Target, a protein-disulfide reductase from Macrostomum lignano (possibly one domain of it): MSAKITPLSLTVQDKARNVHKGSDVFKGKKIMLYFSAHWCPPCRTFTPALALFYEEAKASHPNLECVFVSCDRDEASMLSYFNESHGDYYVLPFNSEERTGLAKQYQVSGIPCLIVVDEEGKVLKPNAREDVQKGNFAAINQW

Starting binder, a nanobody numbered sequentially along its chain: DVQLVESGGGLVQPGGSLRLSCAASESIFSSPMMAWYRQGPGEQRELVAVITRSGRARYADSVKGRFTISRDNAKNMVYLLMSNLRPEDTAVYYCNRFPGGPWGQGTQVTVSS

Predicted starting complex, target first:
Amino acid sequence: MSAKITPLSLTVQDKARNVHKGSDVFKGKKIMLYFSAHWCPPCRTFTPALALFYEEAKASHPNLECVFVSCDRDEASMLSYFNESHGDYYVLPFNSEERTGLAKQYQVSGIPCLIVVDEEGKVLKPNAREDVQKGNFAAINQW
Amino acid sequence: DVQLVESGGGLVQPGGSLRLSCAASESIFSSPMMAWYRQGPGEQRELVAVITRSGRARYADSVKGRFTISRDNAKNMVYLLMSNLRPEDTAVYYCNRFPGGPWGQGTQVTVSS
């Protein structure tokens, strides 16, 4: 029986392999939980667009964060995908229980899946993929 | 939807350069992301590059450092400058609004000696 997983409770890595506590980086933030895998063709198309969306949005919305929650089958695939295709945001470590626990908690049934939550894990936007696809940065204010 | 017409393909030697053009029937200023895709023989269509309205771009790893996507919002044009071309870049290239479709005829690029 596991407690509810929140962004504040996470341990995440950045692209430099630095480890961060969620309590240090997600307080007061809107967090995009991005469920994705390199083996998934639609994910490979969506991820570059998400990366660009994040990079443009971050300048005017510093309260926006993103965590890649990998559905890849091994760590090498996850890290290669993260480094090559994703934006300069965070990833859950491959060995973390939260990687699969978040998918269960939010009932993720398909990928790519993009859910926006607050620091306590409350869903602010259950599916933000269209906002990203349309480049709708104003939507962040409404999340 | 916006009609998009690709041009500028052709036969080029390995190591050569080519500039693809994409003419839009309507203003692309309102299109937040424009993209180039390609489909090689017997392959699935893949994203090559994507560019935002403001000019920020991301590339597939296979073309990074060799290809440059650009857009001219005033002229309703999207471009793909391809340099240091390789035989594996041989494909039909398509321009589209992200995330793509419906697809036109594209423009054929063949890299061969």

The site is largely helical. It includes the target's nonpolar Pro48, Ala49 and Leu52, acidic Glu55 and Glu56, and the stretch from Val132 to Phe137. Every structure and binding effect here comes from computation rather than measurement. Each mutant is compared with the parent, the best design so far.

## Mutant 1: Arg58Ile

The binder's Arg58, in CDR2, rests against the target's Pro48, Ala51 and Leu52. It forms a salt bridge with Glu55 and hydrogen bonds to the backbone of Ser85 and His86, though it lies near the positive Lys15. Does Arg58Ile raise predicted binding?

Result: It doesn't; it lowers it sharply. No reliable bound structure emerges, probably because isoleucine supplies neither the charge nor the hydrogen bonds.

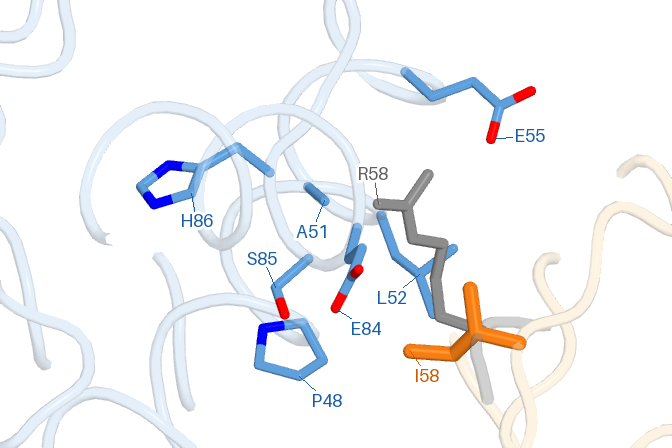
Arg58Ile near Glu55, Ser85 and His86, with the old side chain gray, the new one orange and target residues blue. The close-ups each come from a single predicted structure, whose polar contacts are dashed; the text goes by what most predictions agree on, which may be fewer bonds.

## Mutant 2: Arg58Glu

I hope you don't mind my asking, but does Arg58Glu, which reverses the charge between the target's Lys15 and Glu55, reduce the predicted hold?

Result: Yes, the modelled hold is greatly reduced, and the binder's placement is uncertain. Any attraction to Lys15 is presumably outweighed by lost bonds and repulsion from Glu55.

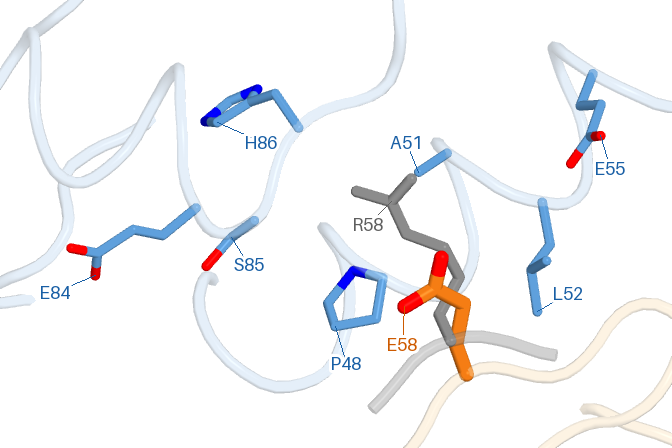
Arg58Glu near the target's Leu52, Glu55 and His86.

## Mutant 3: Met33Trp

The binder's Met33, in CDR1, touches the target's Ala49 and Phe53. Is Met33Trp likely to make the binder stickier?

Result: No, it is predicted to be far less sticky, with no convincing docking. Tryptophan's rigid double ring may be too bulky here.

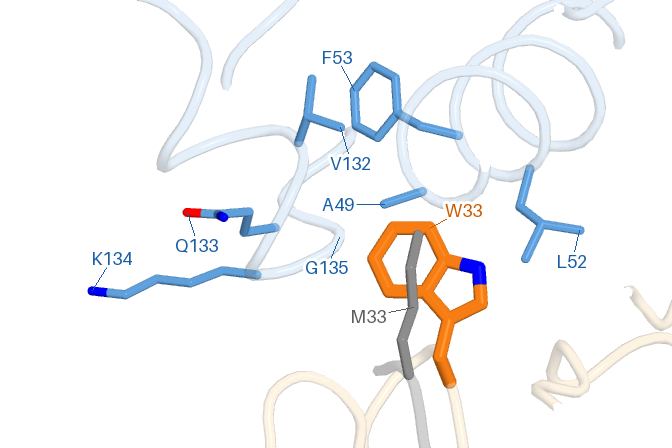
Met33Trp beside the target's Ala49, Leu52 and Phe53.

## Mutant 4: Met33Phe and Thr52Ile

While Met33 meets the target's Ala49 and Phe53, the binder's Thr52, in CDR2, touches the target's Leu52 and Glu56, hydrogen bonding to the latter. Would Met33Phe with Thr52Ile likely compromise the hold?

Result: Unlikely; the predicted hold tightens greatly, and this becomes the parent. Phe33 lies against the target's Ala49, Leu52 and Gln133. Ile52 gives up the hydrogen bond but touches Glu56 and Phe137, while the binder's Arg56 stops packing against Glu56. Better nonpolar packing is a plausible reason, though neither change can be credited alone.

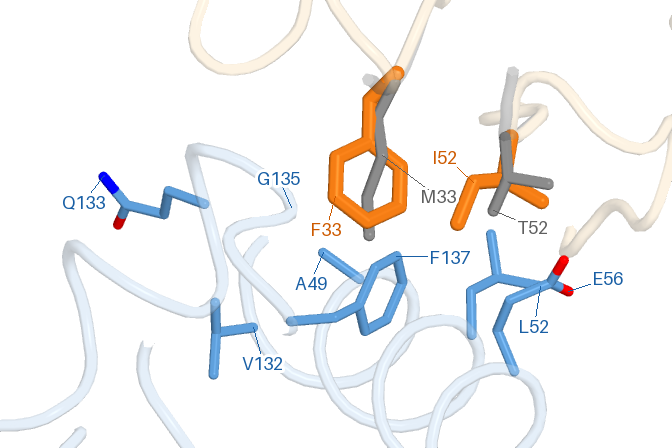
Met33Phe and Thr52Ile among the target's Ala49, Leu52, Gln133 and Phe137.

## Mutant 5: Phe33Ile

The parent's Phe33 spans the target's Ala49, Leu52 and Gln133. Should Phe33Ile be avoided?

Result: Yes, predicted binding drops steeply, leaving no dependable model of the complex. A shorter, branched side chain probably cannot fill the ring's space.

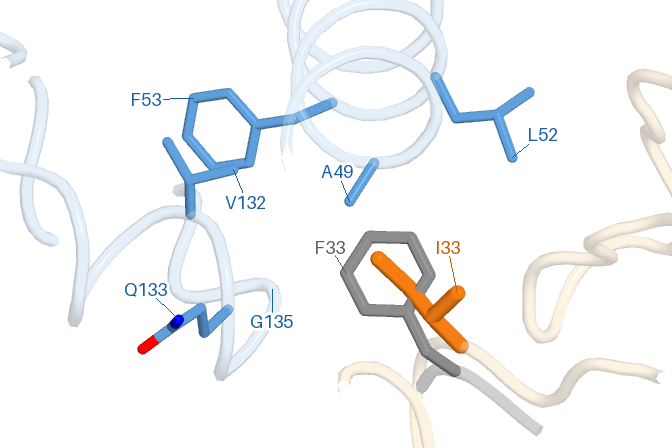
Phe33Ile near the target's Ala49, Leu52 and Gln133.

## Mutant 6: Phe33Leu

Leucine branches farther from the backbone than isoleucine. Does Phe33Leu, facing the same three target residues, raise predicted binding?

Result: It doesn't; it lowers it greatly. Leu33 only grazes the target's Ala49, Leu52, Val132, Gln133 and Gly135, suggesting that nonpolar character is not enough without a close fit.

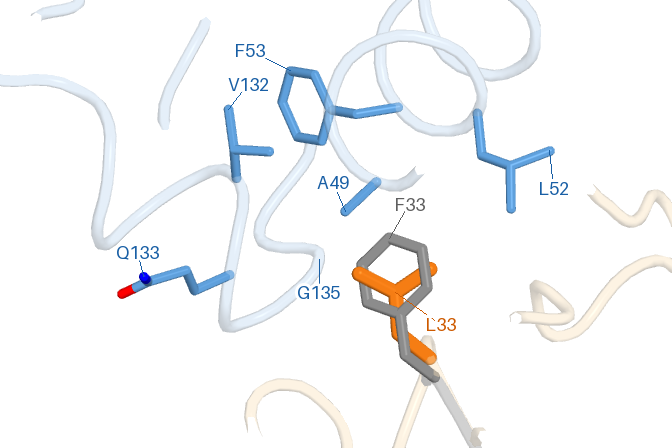
Phe33Leu facing the target's Ala49, Leu52, Val132 and Gln133.

## Mutant 7: Pro32Tyr and Arg58Leu

The binder's Pro32, in CDR1, sits against the target's Lys134 and Gly135, and Arg58 still bonds to Glu55, Ser85 and His86. Does Pro32Tyr with Arg58Leu reduce the predicted hold?

Result: Yes, by a wide margin, and no trustworthy arrangement is found. Losing arginine could suffice, as earlier mutants suggest, so tyrosine's effect is unknown.

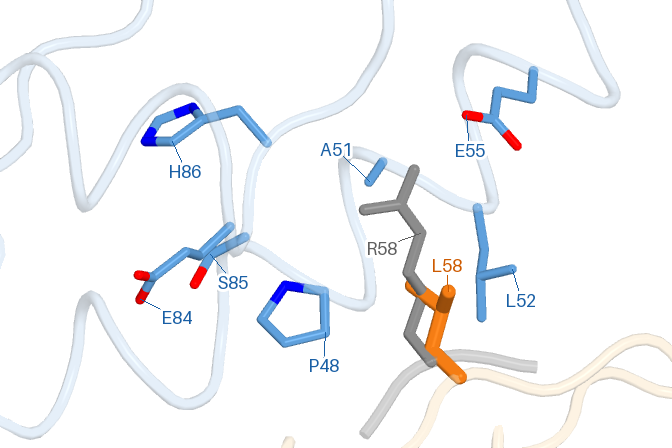
Arg58Leu near the target's Leu52, Glu55 and His86.

## Mutant 8: Ile52Tyr

The binder's Ile52 contacts the target's Glu56 and Phe137. Is Ile52Tyr likely to make the binder stickier?

Result: No, it is expected to be much less sticky, and its position on the target is unresolved. A long aromatic side chain may crowd a space that accepts threonine or isoleucine.

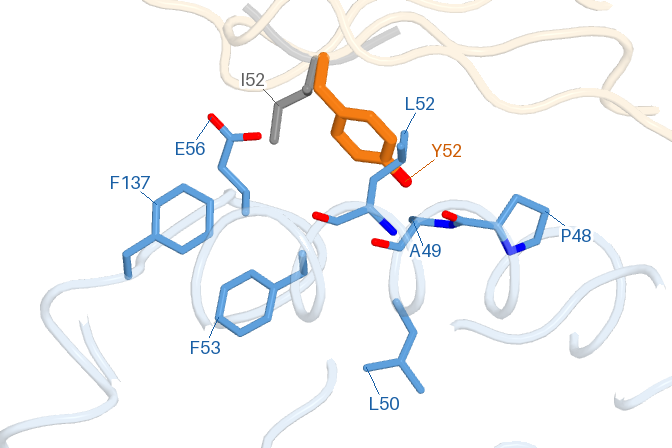
Ile52Tyr laid onto the parent's pose, near the target's Leu52, Phe53, Glu56 and Phe137.

## Mutant 9: Ser54Asn and Arg56His

In the parent's CDR2, Ser54 hydrogen bonds to the target's Glu56, and Arg56 forms a salt bridge with that same glutamate. Would Ser54Asn with Arg56His likely compromise the hold?

Result: Yes, the computed hold weakens. Asn54 keeps the hydrogen bond, but His56 trades the salt bridge for a hydrogen bond to Glu55. The binder's Arg58 also loses its bridge to Glu55, and Phe33 its contact with Gln133. Weaker charge pairing may be responsible, though the changes are not separated.

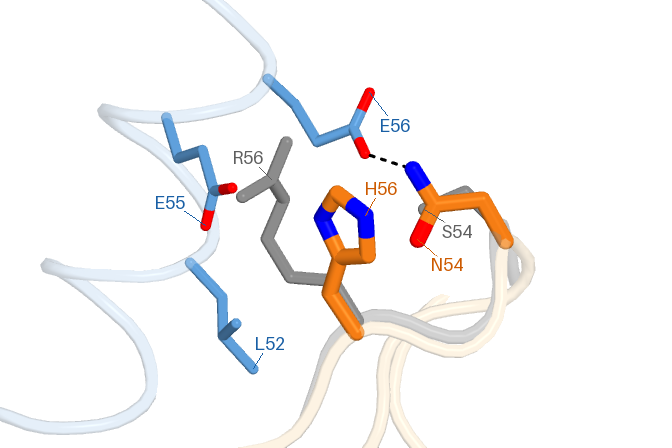
Ser54Asn and Arg56His beside the target's Glu55 and Glu56.

## Mutant 10: Phe33Trp

Should Phe33Trp, which enlarges the ring lying on the target's Ala49, Leu52 and Gln133, be avoided?

Result: Yes, predicted binding drops heavily. Trp33 keeps those contacts, adds Phe53, Lys134 and Gly135, and hydrogen bonds to the backbone of Val132 and Gln133. The binder's Arg58 loses its bond to Ser85. These contacts don't explain so large a fall, although the bulk may strain the fit.

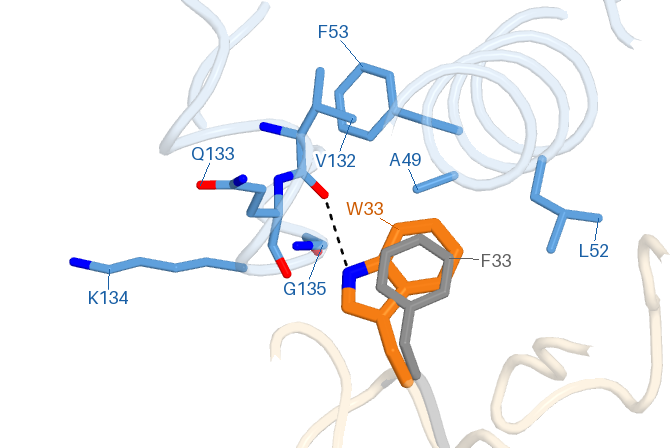
Phe33Trp among the target's Ala49, Phe53, Val132 and Gln133.

## Mutant 11: Phe33Val

Does Phe33Val, putting a small side chain opposite the target's Ala49, Leu52 and Gln133, raise predicted binding?

Result: It doesn't; it lowers it severely, and no credible complex appears. Like isoleucine and leucine, valine probably leaves the space underfilled.

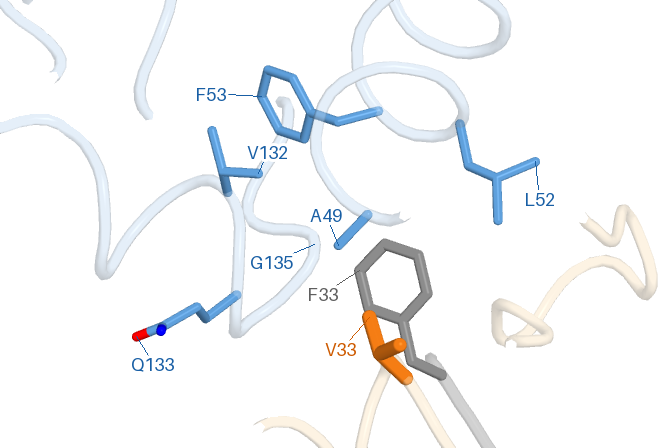
Phe33Val opposite the target's Ala49, Leu52 and Gln133.

## Mutant 12: Phe98Leu

The binder's Phe98, in CDR3, touches the target's Thr45, Ala49 and Gln133. Does Phe98Leu reduce the predicted hold?

Result: No, the modelled hold becomes firmer, and this is the new parent. Leu98 keeps Thr45 and Ala49 but leaves Gln133. The binder's Arg58 loses contact with Pro48 and its bond to Ser85, and framework Lys64 loses a bond to the target's Glu84 backbone. Those losses don't account for the gain; perhaps leucine sits more comfortably against the helix.

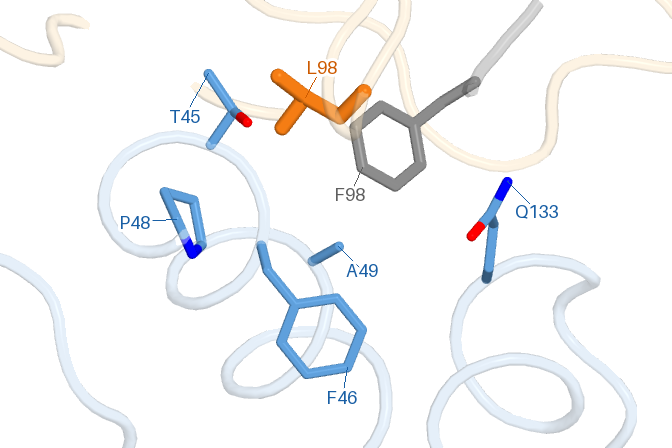
Phe98Leu beside the target's Thr45, Ala49 and Gln133.

## Mutant 13: Pro32Asn

The binder's Pro32 rests on the target's Lys134 and Gly135. Is Pro32Asn likely to make the binder stickier?

Result: No, it is predicted to be less sticky. Asn32 keeps both contacts, framework Leu47 reaches the target's Thr45, and Arg58 regains its Ser85 bond. The contacts leave the decline unexplained, but proline's rigidity may help shape CDR1.

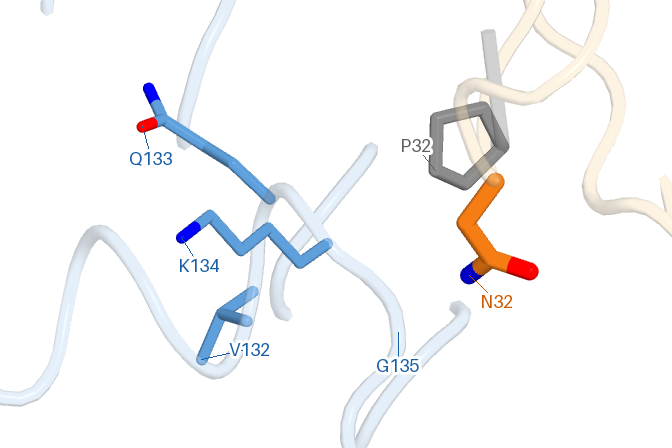
Pro32Asn next to the target's Lys134 and Gly135.

## Mutant 14: Phe33Ile and Leu98Ile

In this parent, Phe33 touches the target's Ala49, Leu52 and Phe53, while Leu98 touches Thr45 and Ala49. Would Phe33Ile with Leu98Ile likely compromise the hold?

Result: Yes, the predicted hold is far weaker, with no clear binding geometry. Phe33Ile alone did similar damage earlier, so Leu98Ile cannot be judged.

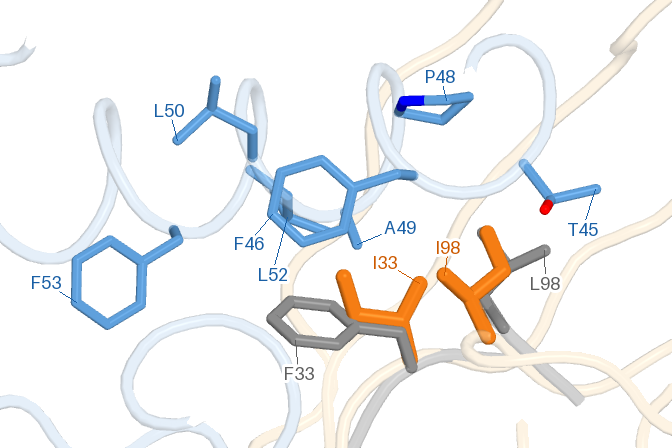
Phe33Ile and Leu98Ile laid onto the parent's pose, near the target's Thr45, Ala49, Leu52 and Phe53.

## Mutant 15: Pro99Phe

The parent's Pro99, in CDR3, meets the target's Thr45, Phe46 and Gln133. Should Pro99Phe be avoided?

Result: No, it boosts predicted binding and is kept. Phe99 retains those contacts and adds Ala49, while the binder's Arg58 recovers its bond to Ser85. The larger ring probably covers more nonpolar surface.

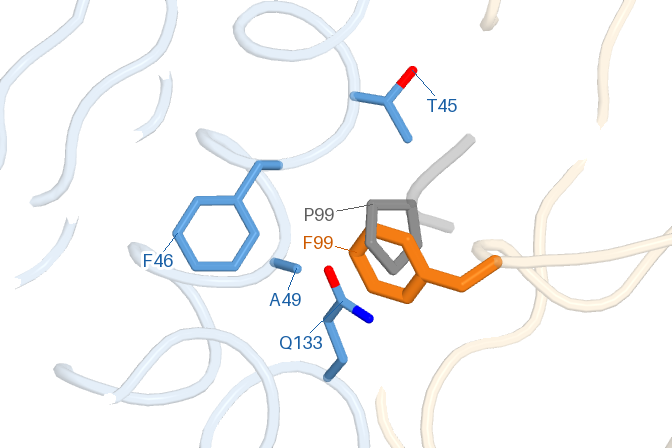
Pro99Phe against the target's Thr45, Phe46, Ala49 and Gln133.

## What this target wants

The best design carries Met33Phe, Thr52Ile, Phe98Leu and Pro99Phe. It has a confidently modelled interface and is predicted to bind far better than the starting nanobody.

Final sequence: DVQLVESGGGLVQPGGSLRLSCAASESIFSSPFMAWYRQGPGEQRELVAVIIRSGRARYADSVKGRFTISRDNAKNMVYLLMSNLRPEDTAVYYCNRLFGGPWGQGTQVTVSS

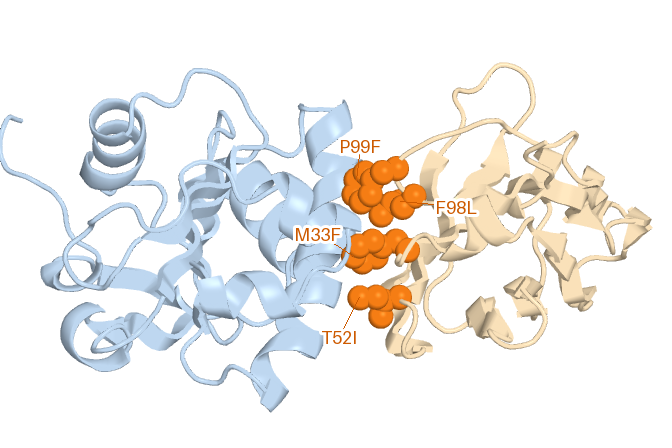
The final complex, with the target pale blue, the binder pale orange and side chains that differ from the start as orange spheres.

The predictions favor a closely fitted nonpolar core around the target's Ala49 and Leu52. On the binder, that means phenylalanine at 33, isoleucine at 52 (introduced together with it), leucine at 98 and phenylalanine at 99, with proline retained at 32.

Beside that core, they favor positive side chains facing the target's acids. The binder's Arg58 pairs with Glu55 and bonds to the Ser85 and His86 backbone, while its Arg56 and Ser54 engage Glu56.

They argue against replacing Arg58 with a nonpolar or acidic residue, against tryptophan or branched aliphatic residues at 33, and against tyrosine at 52, asparagine at 32 or the Asn54 and His56 pair. Size and shape appear to matter more than how many target residues a side chain touches.